Side-chain replacements in a minibinder against a Zoogloea Fur family regulator

This site on a Fur family transcriptional regulator from Zoogloea sp. poses a problem of mixed chemistry. Tyrosine and proline rings offer surface to bury, but they lie among charged and polar groups that give up water reluctantly unless a new partner replaces it. The binding effects described here, like the structures behind them, come from computation rather than measurement.

Target sequence: MNSTATPFSAACNAFLDLARAGCKARGAQLTPIRRDVLGLLHNAENGLKAYDLLARIKALRANATPPTVYRALDFLVEQGLVHKIERLNQFVVCRHGAHTFPGLFMVCRRCGKVSELHDPDLMGELARRAQAAGYQLDCQEVEIASICPDCLHASPAQGFEQMLTGGA

Starting binder, 72 residues: SLKLYKKELKVKSEEDMKYQIKYATYEHNGMLDAIKTGSGGTRKAAEKDLAFFEKEILPGLKKSIKEFKASQ

A model of the two together, with the target as the first chain:
Amino acid sequence: MNSTATPFSAACNAFLDLARAGCKARGAQLTPIRRDVLGLLHNAENGLKAYDLLARIKALRANATPPTVYRALDFLVEQGLVHKIERLNQFVVCRHGAHTFPGLFMVCRRCGKVSELHDPDLMGELARRAQAAGYQLDCQEVEIASICPDCLHASPAQGFEQMLTGGA
Amino acid sequence: SLKLYKKELKVKSEEDMKYQIKYATYEHNGMLDAIKTGSGGTRKAAEKDLAFFEKEILPGLKKSIKEFKASQ
Repeated sequence: MNSTATPFSAACNAFLDLARAGCKARGAQLTPIRRDVLGLLHNAENGLKAYDLLARIKALRANATPPTVYRALDFLVEQGLVHKIERLNQFVVCRHGAHTFPGLFMVCRRCGKVSELHDPDLMGELARRAQAAGYQLDCQEVEIASICPDCLHASPAQGFEQMLTGGA
Repeated sequence: SLKLYKKELKVKSEEDMKYQIKYATYEHNGMLDAIKTGSGGTRKAAEKDLAFFEKEILPGLKKSIKEFKASQ
């Protein structure tokens, strides 16, 4: 354990332990490869595209192949631990575990930052309103296009002088 | 790695065939996306990987699927 691998942080390991217990309670197993994939995604604040995830998992598991990693991803999505963000073709951790409602994700149109908005009352109301209109929600996530705080703080005025004086 | 992937292309069942096609599609799209959106170093790595994938992986999988169907 401690001598051969880059350890996940204590916060990440606590999350992974909770995920393992949740999988066990549902009759499933968070195997070592599934745990490593989940940990790498947890450490990636905006999630990862599959290509980038494969590169990172190779550093932890030299013998990992794309099908092995995709099978782990399919498992994690099935367990509600990971969502695929369709707009960005990348995977993010769901911080809330098993759900009765889809995950709510803010996706920045400027930089691609993804964050989960945890609001079960809002998600419940959305589902009820959709049902009242004759629709059934058919998704594991709701993606909301937005502008993240970092992009809001990137004021055009702060970069303007650099553009006038030589760019960069 | 892609070299290890090449060694694991044998289709073992109808269900395995569906997953192998799905995952090959995912890998192909992932490399194309990395080429489209990646920076110079990442783009070059993805271009090299795509070339290997198209030359070695896809033909091997196609052959394995053909052999599996013939054995039905």

In the starting model, the binder's first helix lies against the target from Asn63 to Pro67. Its second helix crosses target Tyr70 and Tyr51, with salt bridges to Asp74 and Lys49 on the flanks, and its third also meets Tyr51. Each mutant is made from, and compared with, the best design so far, called the parent.

1. Replacing binder tyrosine 5 with asparagine is disfavored by the calculation. In the parent, this first-helix ring rests against target Pro66 and Pro67, whereas the mutant cannot be placed reliably. Aromatic faces pair well with proline rings, and a small polar amide probably cannot cover the same surface.

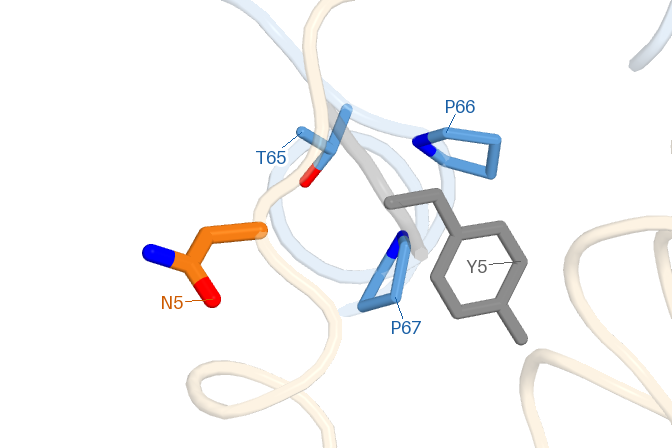
Tyrosine 5 (gray) to asparagine (orange), with the mutant laid onto the parent's pose beside target Thr65, Pro66 and Pro67 (blue). Throughout, dashed lines are the polar contacts of just the one model drawn; the text follows the consensus of the predictions, so the two can differ.

2. Glycine 30 to aspartate, in the second helix, scores about level with the parent. The glycine only grazes target Tyr51, while the aspartate forms a salt bridge with Lys49 and lies against Asn89. The binder also sits differently, so these contacts are not simple additions to the old interface. The parent stays.

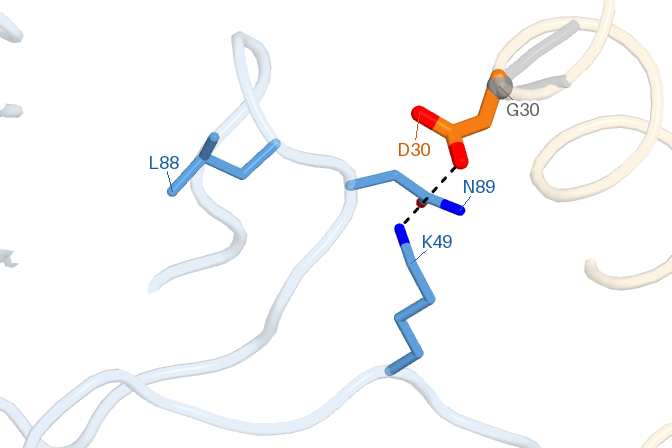
Glycine 30 to aspartate, with the old binder laid onto the new pose near target Lys49, Leu88 and Asn89.

3. Leucine 4 to serine scores far below the parent. The leucine, in the first helix, leans on Asn63 in a target loop, and with serine the model finds no dependable binding arrangement. Lost packing or serine's weaker helix propensity may contribute, although that modest contact hardly explains so large a drop.

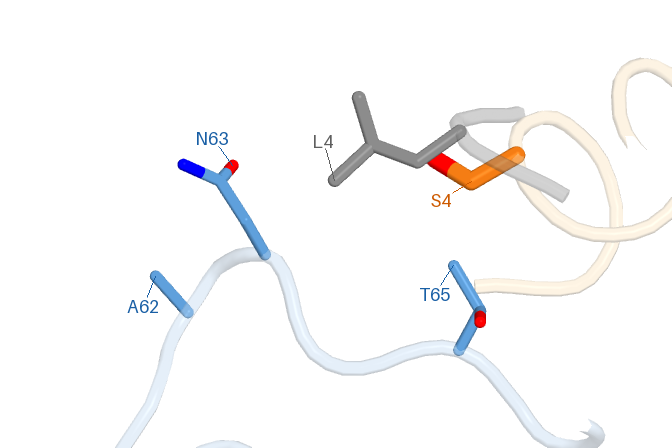
Leucine 4 to serine, beside target Ala62, Asn63 and Thr65.

4. Serine 1 to tyrosine, together with tyrosine 19 to histidine, underperforms badly in silico. The parent's Ser1 makes a main-chain hydrogen bond to the backbone of target Ala64, while its Tyr19, in the second helix, has no consistent partner. The mutant's placement is uncertain. A bulky terminal ring might disturb the approach to the loop, but neither replacement can be blamed separately.

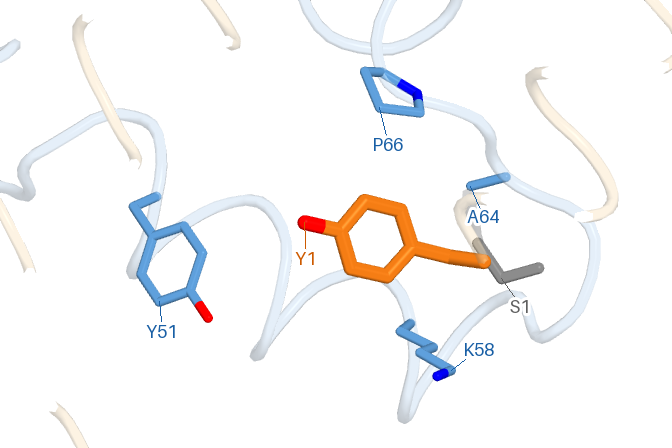
Serine 1 to tyrosine, with the mutant laid onto the parent's pose near target Tyr51, Lys58, Ala64 and Pro66.

5. Tyrosine 26 to isoleucine leaves the prediction essentially unchanged. The second-helix tyrosine lies against target Tyr70, whereas the isoleucine meets Lys84 in a different binding arrangement. This looks like one fit exchanged for a comparable one, and the starting design remains the parent.

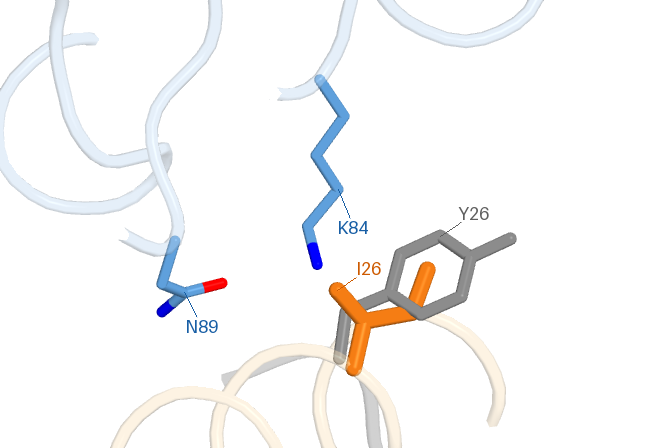
Tyrosine 26 to isoleucine, with the old binder laid onto the new pose near target Lys84 and Asn89.

6. Glutamate 27 to tryptophan is favored by the calculation. The second-helix glutamate touches target Pro66 and hydrogen-bonds to Tyr70; the indole gives up that bond and presses against both rings, which plausibly suit an aromatic neighbor better than a carboxylate. The first helix adjusts too: binder Leu2 reaches target Pro66, and binder Leu4 and Tyr5 meet Thr65, which loses its hydrogen bond to binder Glu8. This mutant becomes the parent.

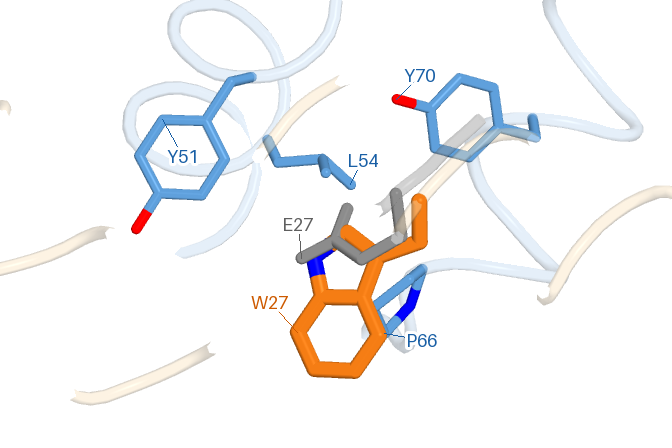
Glutamate 27 to tryptophan, among target Tyr51, Leu54, Pro66 and Tyr70.

7. With tryptophan 27 to tyrosine, the design is predicted to bind more tightly. The tyrosine keeps the contacts with target Pro66 and Tyr70 and adds Tyr51 and Leu54. Since the smaller ring reaches more of this patch, shape seems to matter more than bulk. Tyr27 is carried forward.

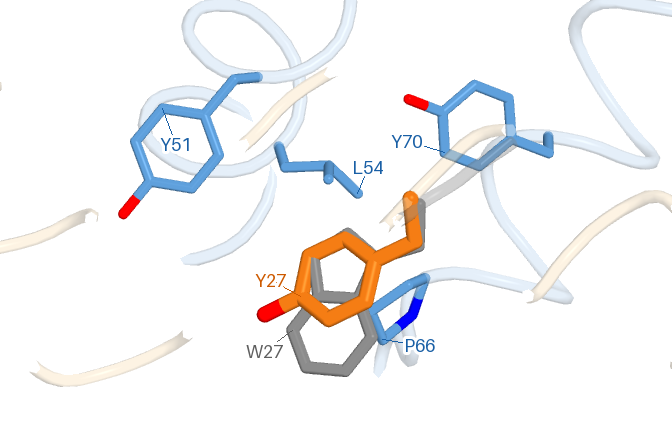
Tryptophan 27 to tyrosine, among target Tyr51, Leu54, Pro66 and Tyr70.

8. Glutamate 8 to glutamine, combined with glycine 30 to aspartate, outperforms the parent in silico. Binder position 8 only brushes target Thr65 before and after. Asp30 now hydrogen-bonds to target Tyr70, which loses a backbone hydrogen bond involving binder Tyr26. A carboxylate is a good acceptor for a phenolic hydroxyl, but this mutant alone cannot apportion the credit. Both replacements enter the parent.

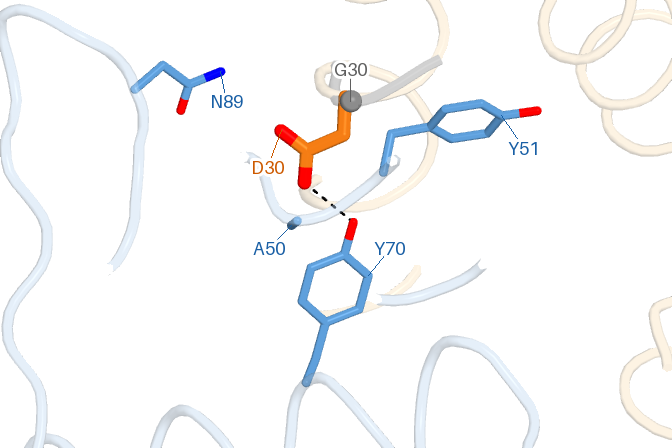
Glycine 30 to aspartate, near target Ala50, Tyr51, Tyr70 and Asn89.

9. Tyrosine 19 to glutamate plus aspartate 33 to glutamate scores on a par with the parent. On the second helix, Glu19 gains a salt bridge to target Arg71. Glu33 keeps the aspartate's salt bridge to Lys49 and hydrogen bond to Asn89 while nestling against both, and binder Asp30 also bonds to Asn89. The cost of stripping water from these groups may offset the gains. Neither replacement is kept.

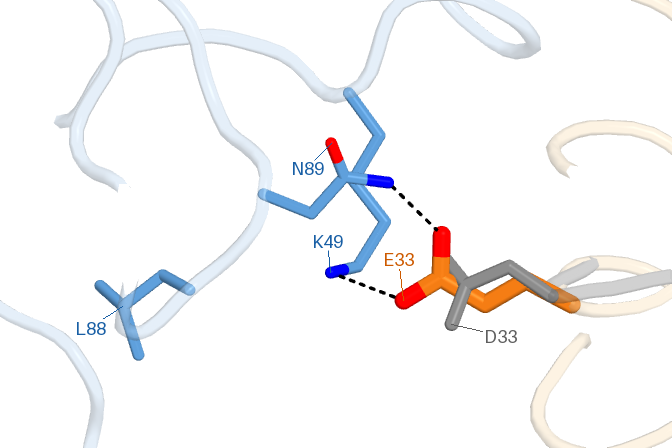
Aspartate 33 to glutamate, beside target Lys49, Leu88 and Asn89.

10. Methionine 31 to isoleucine with aspartate 33 to glutamate is neither favored nor disfavored. The isoleucine, also in the second helix, covers target Tyr51 as methionine does. Glu33 again adds packing against target Lys49 and Asn89, and binder Asp30 again bonds to Asn89. Both replacements conserve the existing chemistry, which may be why the parent is not displaced.

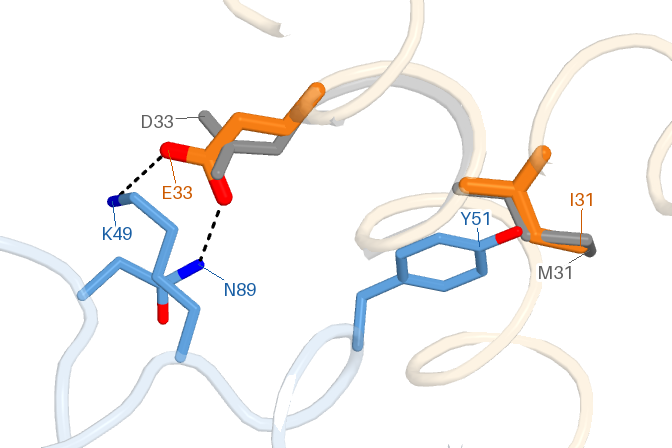
Aspartate 33 to glutamate and methionine 31 to isoleucine, with target Lys49, Tyr51 and Asn89.

11. Leucine 4 to glutamate, paired with tyrosine 19 to glutamate, makes no appreciable difference to the calculation. Binder Glu4 stays against target Thr65 but lets go of Asn63, while Glu19 pairs with target Arg71. A loss and a gain could be cancelling, or both could be negligible. The parent is retained.

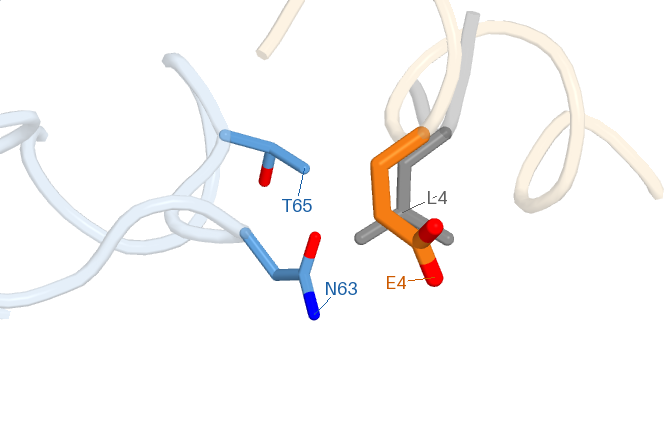
Leucine 4 to glutamate, next to target Asn63 and Thr65.

12. Glutamine 8 to glutamate, a reversion, scores about the same as the parent. Either side chain only skims target Thr65, so charge here appears unimportant. This points to Asp30 as the source of the gain in mutant 8. The same aspartate brings no benefit in mutant 2, suggesting that it depends on its setting, perhaps on having Tyr27 instead of glutamate a helical turn away. Gln8 stays.

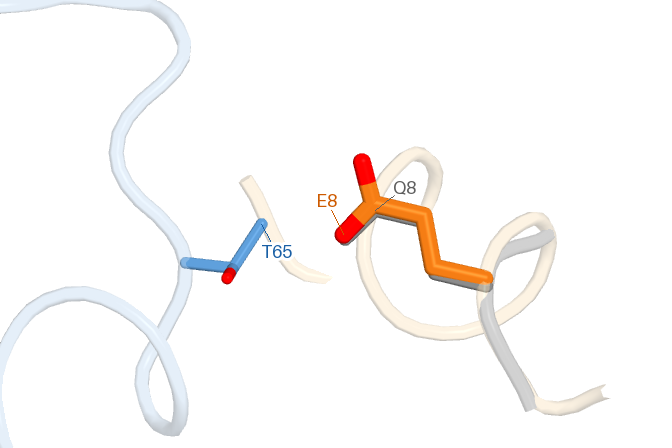
Glutamine 8 to glutamate, next to target Thr65.

13. Aspartate 33 to glutamate, on its own, matches the parent in silico. The salt bridge to target Lys49 and the hydrogen bond to Asn89 both persist, with some added packing on the lysine. The carboxylate apparently finds its partners at either length, and Asp33 remains.

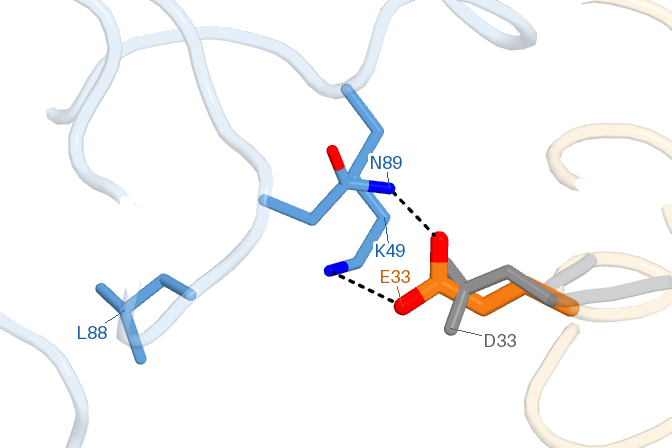
Aspartate 33 to glutamate, with target Lys49, Leu88 and Asn89.

14. For tyrosine 23 to phenylalanine, predicted binding is about unchanged. This second-helix ring still sits against target Pro67, Tyr70 and Arg71, but without the hydroxyl it loses its contact with Asp74, including the hydrogen bond. That bond evidently adds little, perhaps because water serves the aspartate equally well. The parent keeps Tyr23.

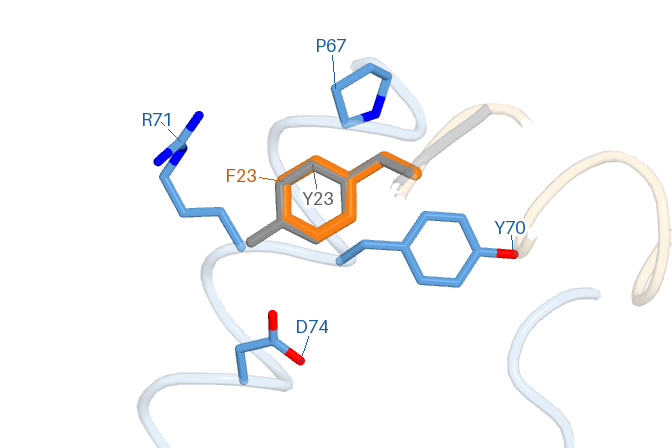
Tyrosine 23 to phenylalanine, among target Pro67, Tyr70, Arg71 and Asp74.

15. Tyrosine 19 to glutamate alone scores level with the parent. A binder position with no regular partner acquires a salt bridge to target Arg71, as in mutants 9 and 11, and again the replacement is not adopted. Ion pairs at the rim of an interface often barely repay their cost in hydration and side-chain freedom, which may be the case here.

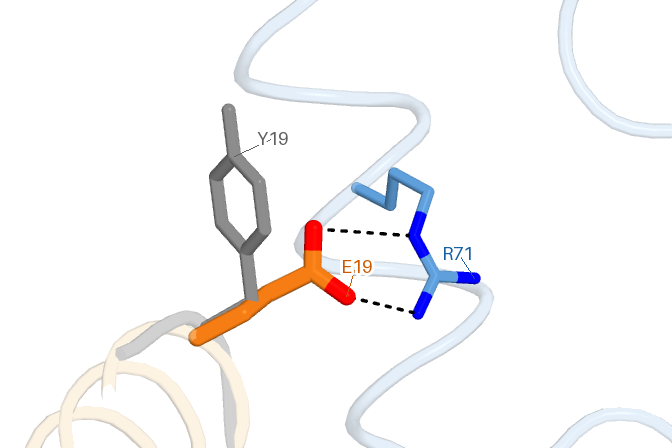
Tyrosine 19 to glutamate, beside target Arg71.

16. Aspartate 30 to lysine is strongly disfavored by the calculation. The carboxylate that accepts a hydrogen bond from target Tyr70 is gone, and no trustworthy complex emerges. Because glycine is tolerated here in earlier parents, the lost bond is probably only part of the reason. A long cationic side chain may also crowd the interface and repel nearby target Lys49.

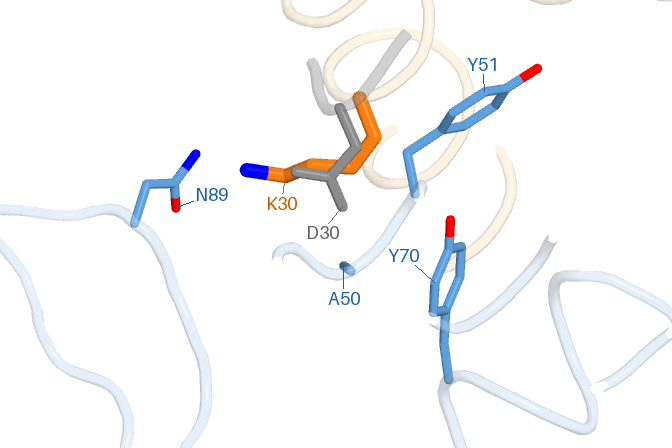
Aspartate 30 to lysine, near target Ala50, Tyr51, Tyr70 and Asn89.

17. Leucine 4 to glutamate by itself performs much like the parent in silico. Contact with target Thr65 survives and that with Asn63 goes, while binder Leu2 slips off Pro66. Position 4 therefore need not be hydrophobic in this parent. Glutamate is longer and more helix-friendly than serine, which could explain the contrast with mutant 3, though the parents differ. Leu4 is retained.

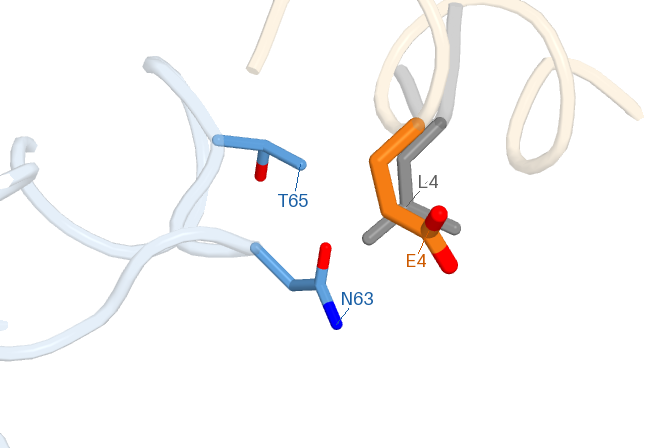
Leucine 4 to glutamate, with target Asn63 and Thr65.

18. Tyrosine 27 to tryptophan together with aspartate 49 to alanine gives a mutant predicted to bind more weakly. Trp27 holds target Pro66 and Tyr70 but misses Tyr51 and Leu54. In the third helix, Ala49 cannot make the aspartate's hydrogen bond to Tyr51, and in the first, Leu2 leaves Pro66. Both replacements thus withdraw contact from target Tyr51. Mutant 7 suggests that the tryptophan contributes, but the alanine's share is unknown.

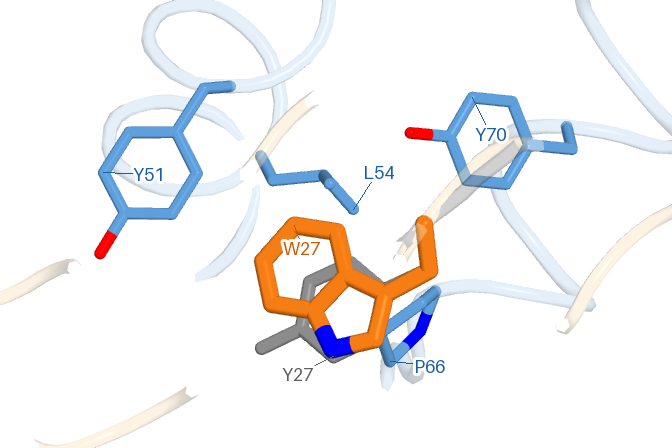
Tyrosine 27 to tryptophan, among target Tyr51, Leu54, Pro66 and Tyr70.

19. Methionine 31 to leucine scores about even with the parent, which stays in place. Leucine rests on target Tyr51 just as methionine does, and as isoleucine does in mutant 10. That ring seems to accept a medium-sized nonpolar neighbor with little regard to branching.

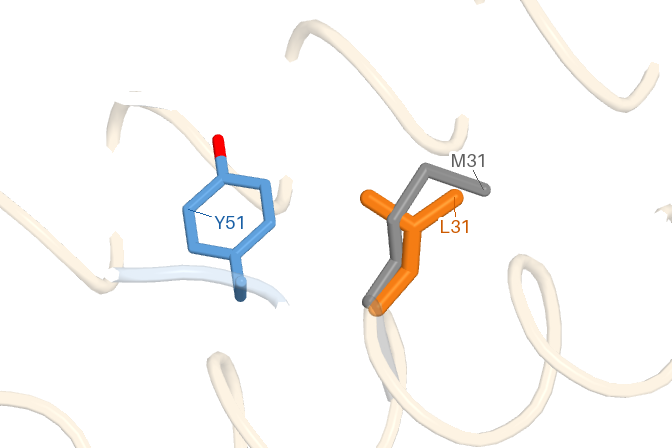
Methionine 31 to leucine, against target Tyr51.

The best design overall is mutant 8, which scores far above the start and has a confidently predicted interface. Its net replacements are glutamate 8 to glutamine, glutamate 27 to tyrosine and glycine 30 to aspartate.

Final binder: SLKLYKKQLKVKSEEDMKYQIKYATYYHNDMLDAIKTGSGGTRKAAEKDLAFFEKEILPGLKKSIKEFKASQ

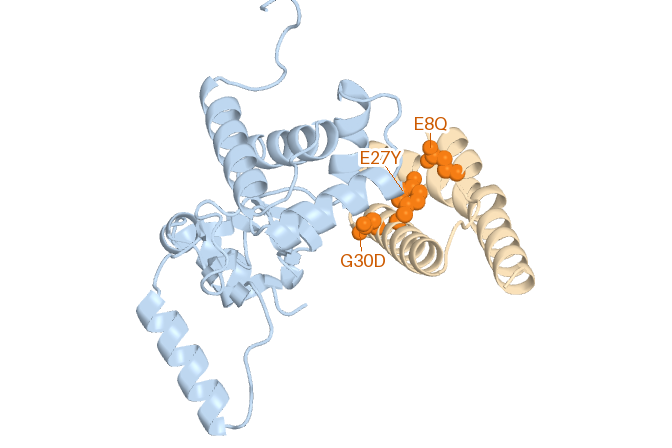
The final complex, with the target pale blue, the binder pale orange and the side chains that differ from the start as orange spheres.

What the predictions favor on this target is chiefly a well-fitted cover for its tyrosines and prolines. At binder position 27 they prefer an aromatic ring, with tyrosine, which spans target Tyr51, Leu54, Pro66 and Tyr70, ahead of tryptophan. With that ring in place, they favor aspartate at position 30 as a hydrogen-bond acceptor for target Tyr70. Binder Tyr5 is worth keeping against target Pro66 and Pro67.

Around this core there is more latitude. Binder position 23 takes tyrosine or phenylalanine, position 31 methionine, leucine or isoleucine, position 33 either acid facing target Lys49, and position 4 leucine or glutamate. The salt bridge from binder Lys22 to target Asp74 and the hydrogen bond from binder Asp49 to target Tyr51 persist in the final model, though neither is tested alone. An extra salt bridge to target Arg71 brings no computed benefit.

The predictions argue against lysine at position 30 and against the short polar replacements serine at 4 and asparagine at 5. They also disfavor Tyr1 combined with His19, and Trp27 combined with Ala49, a pair that loosens the modelled hold on target Tyr51.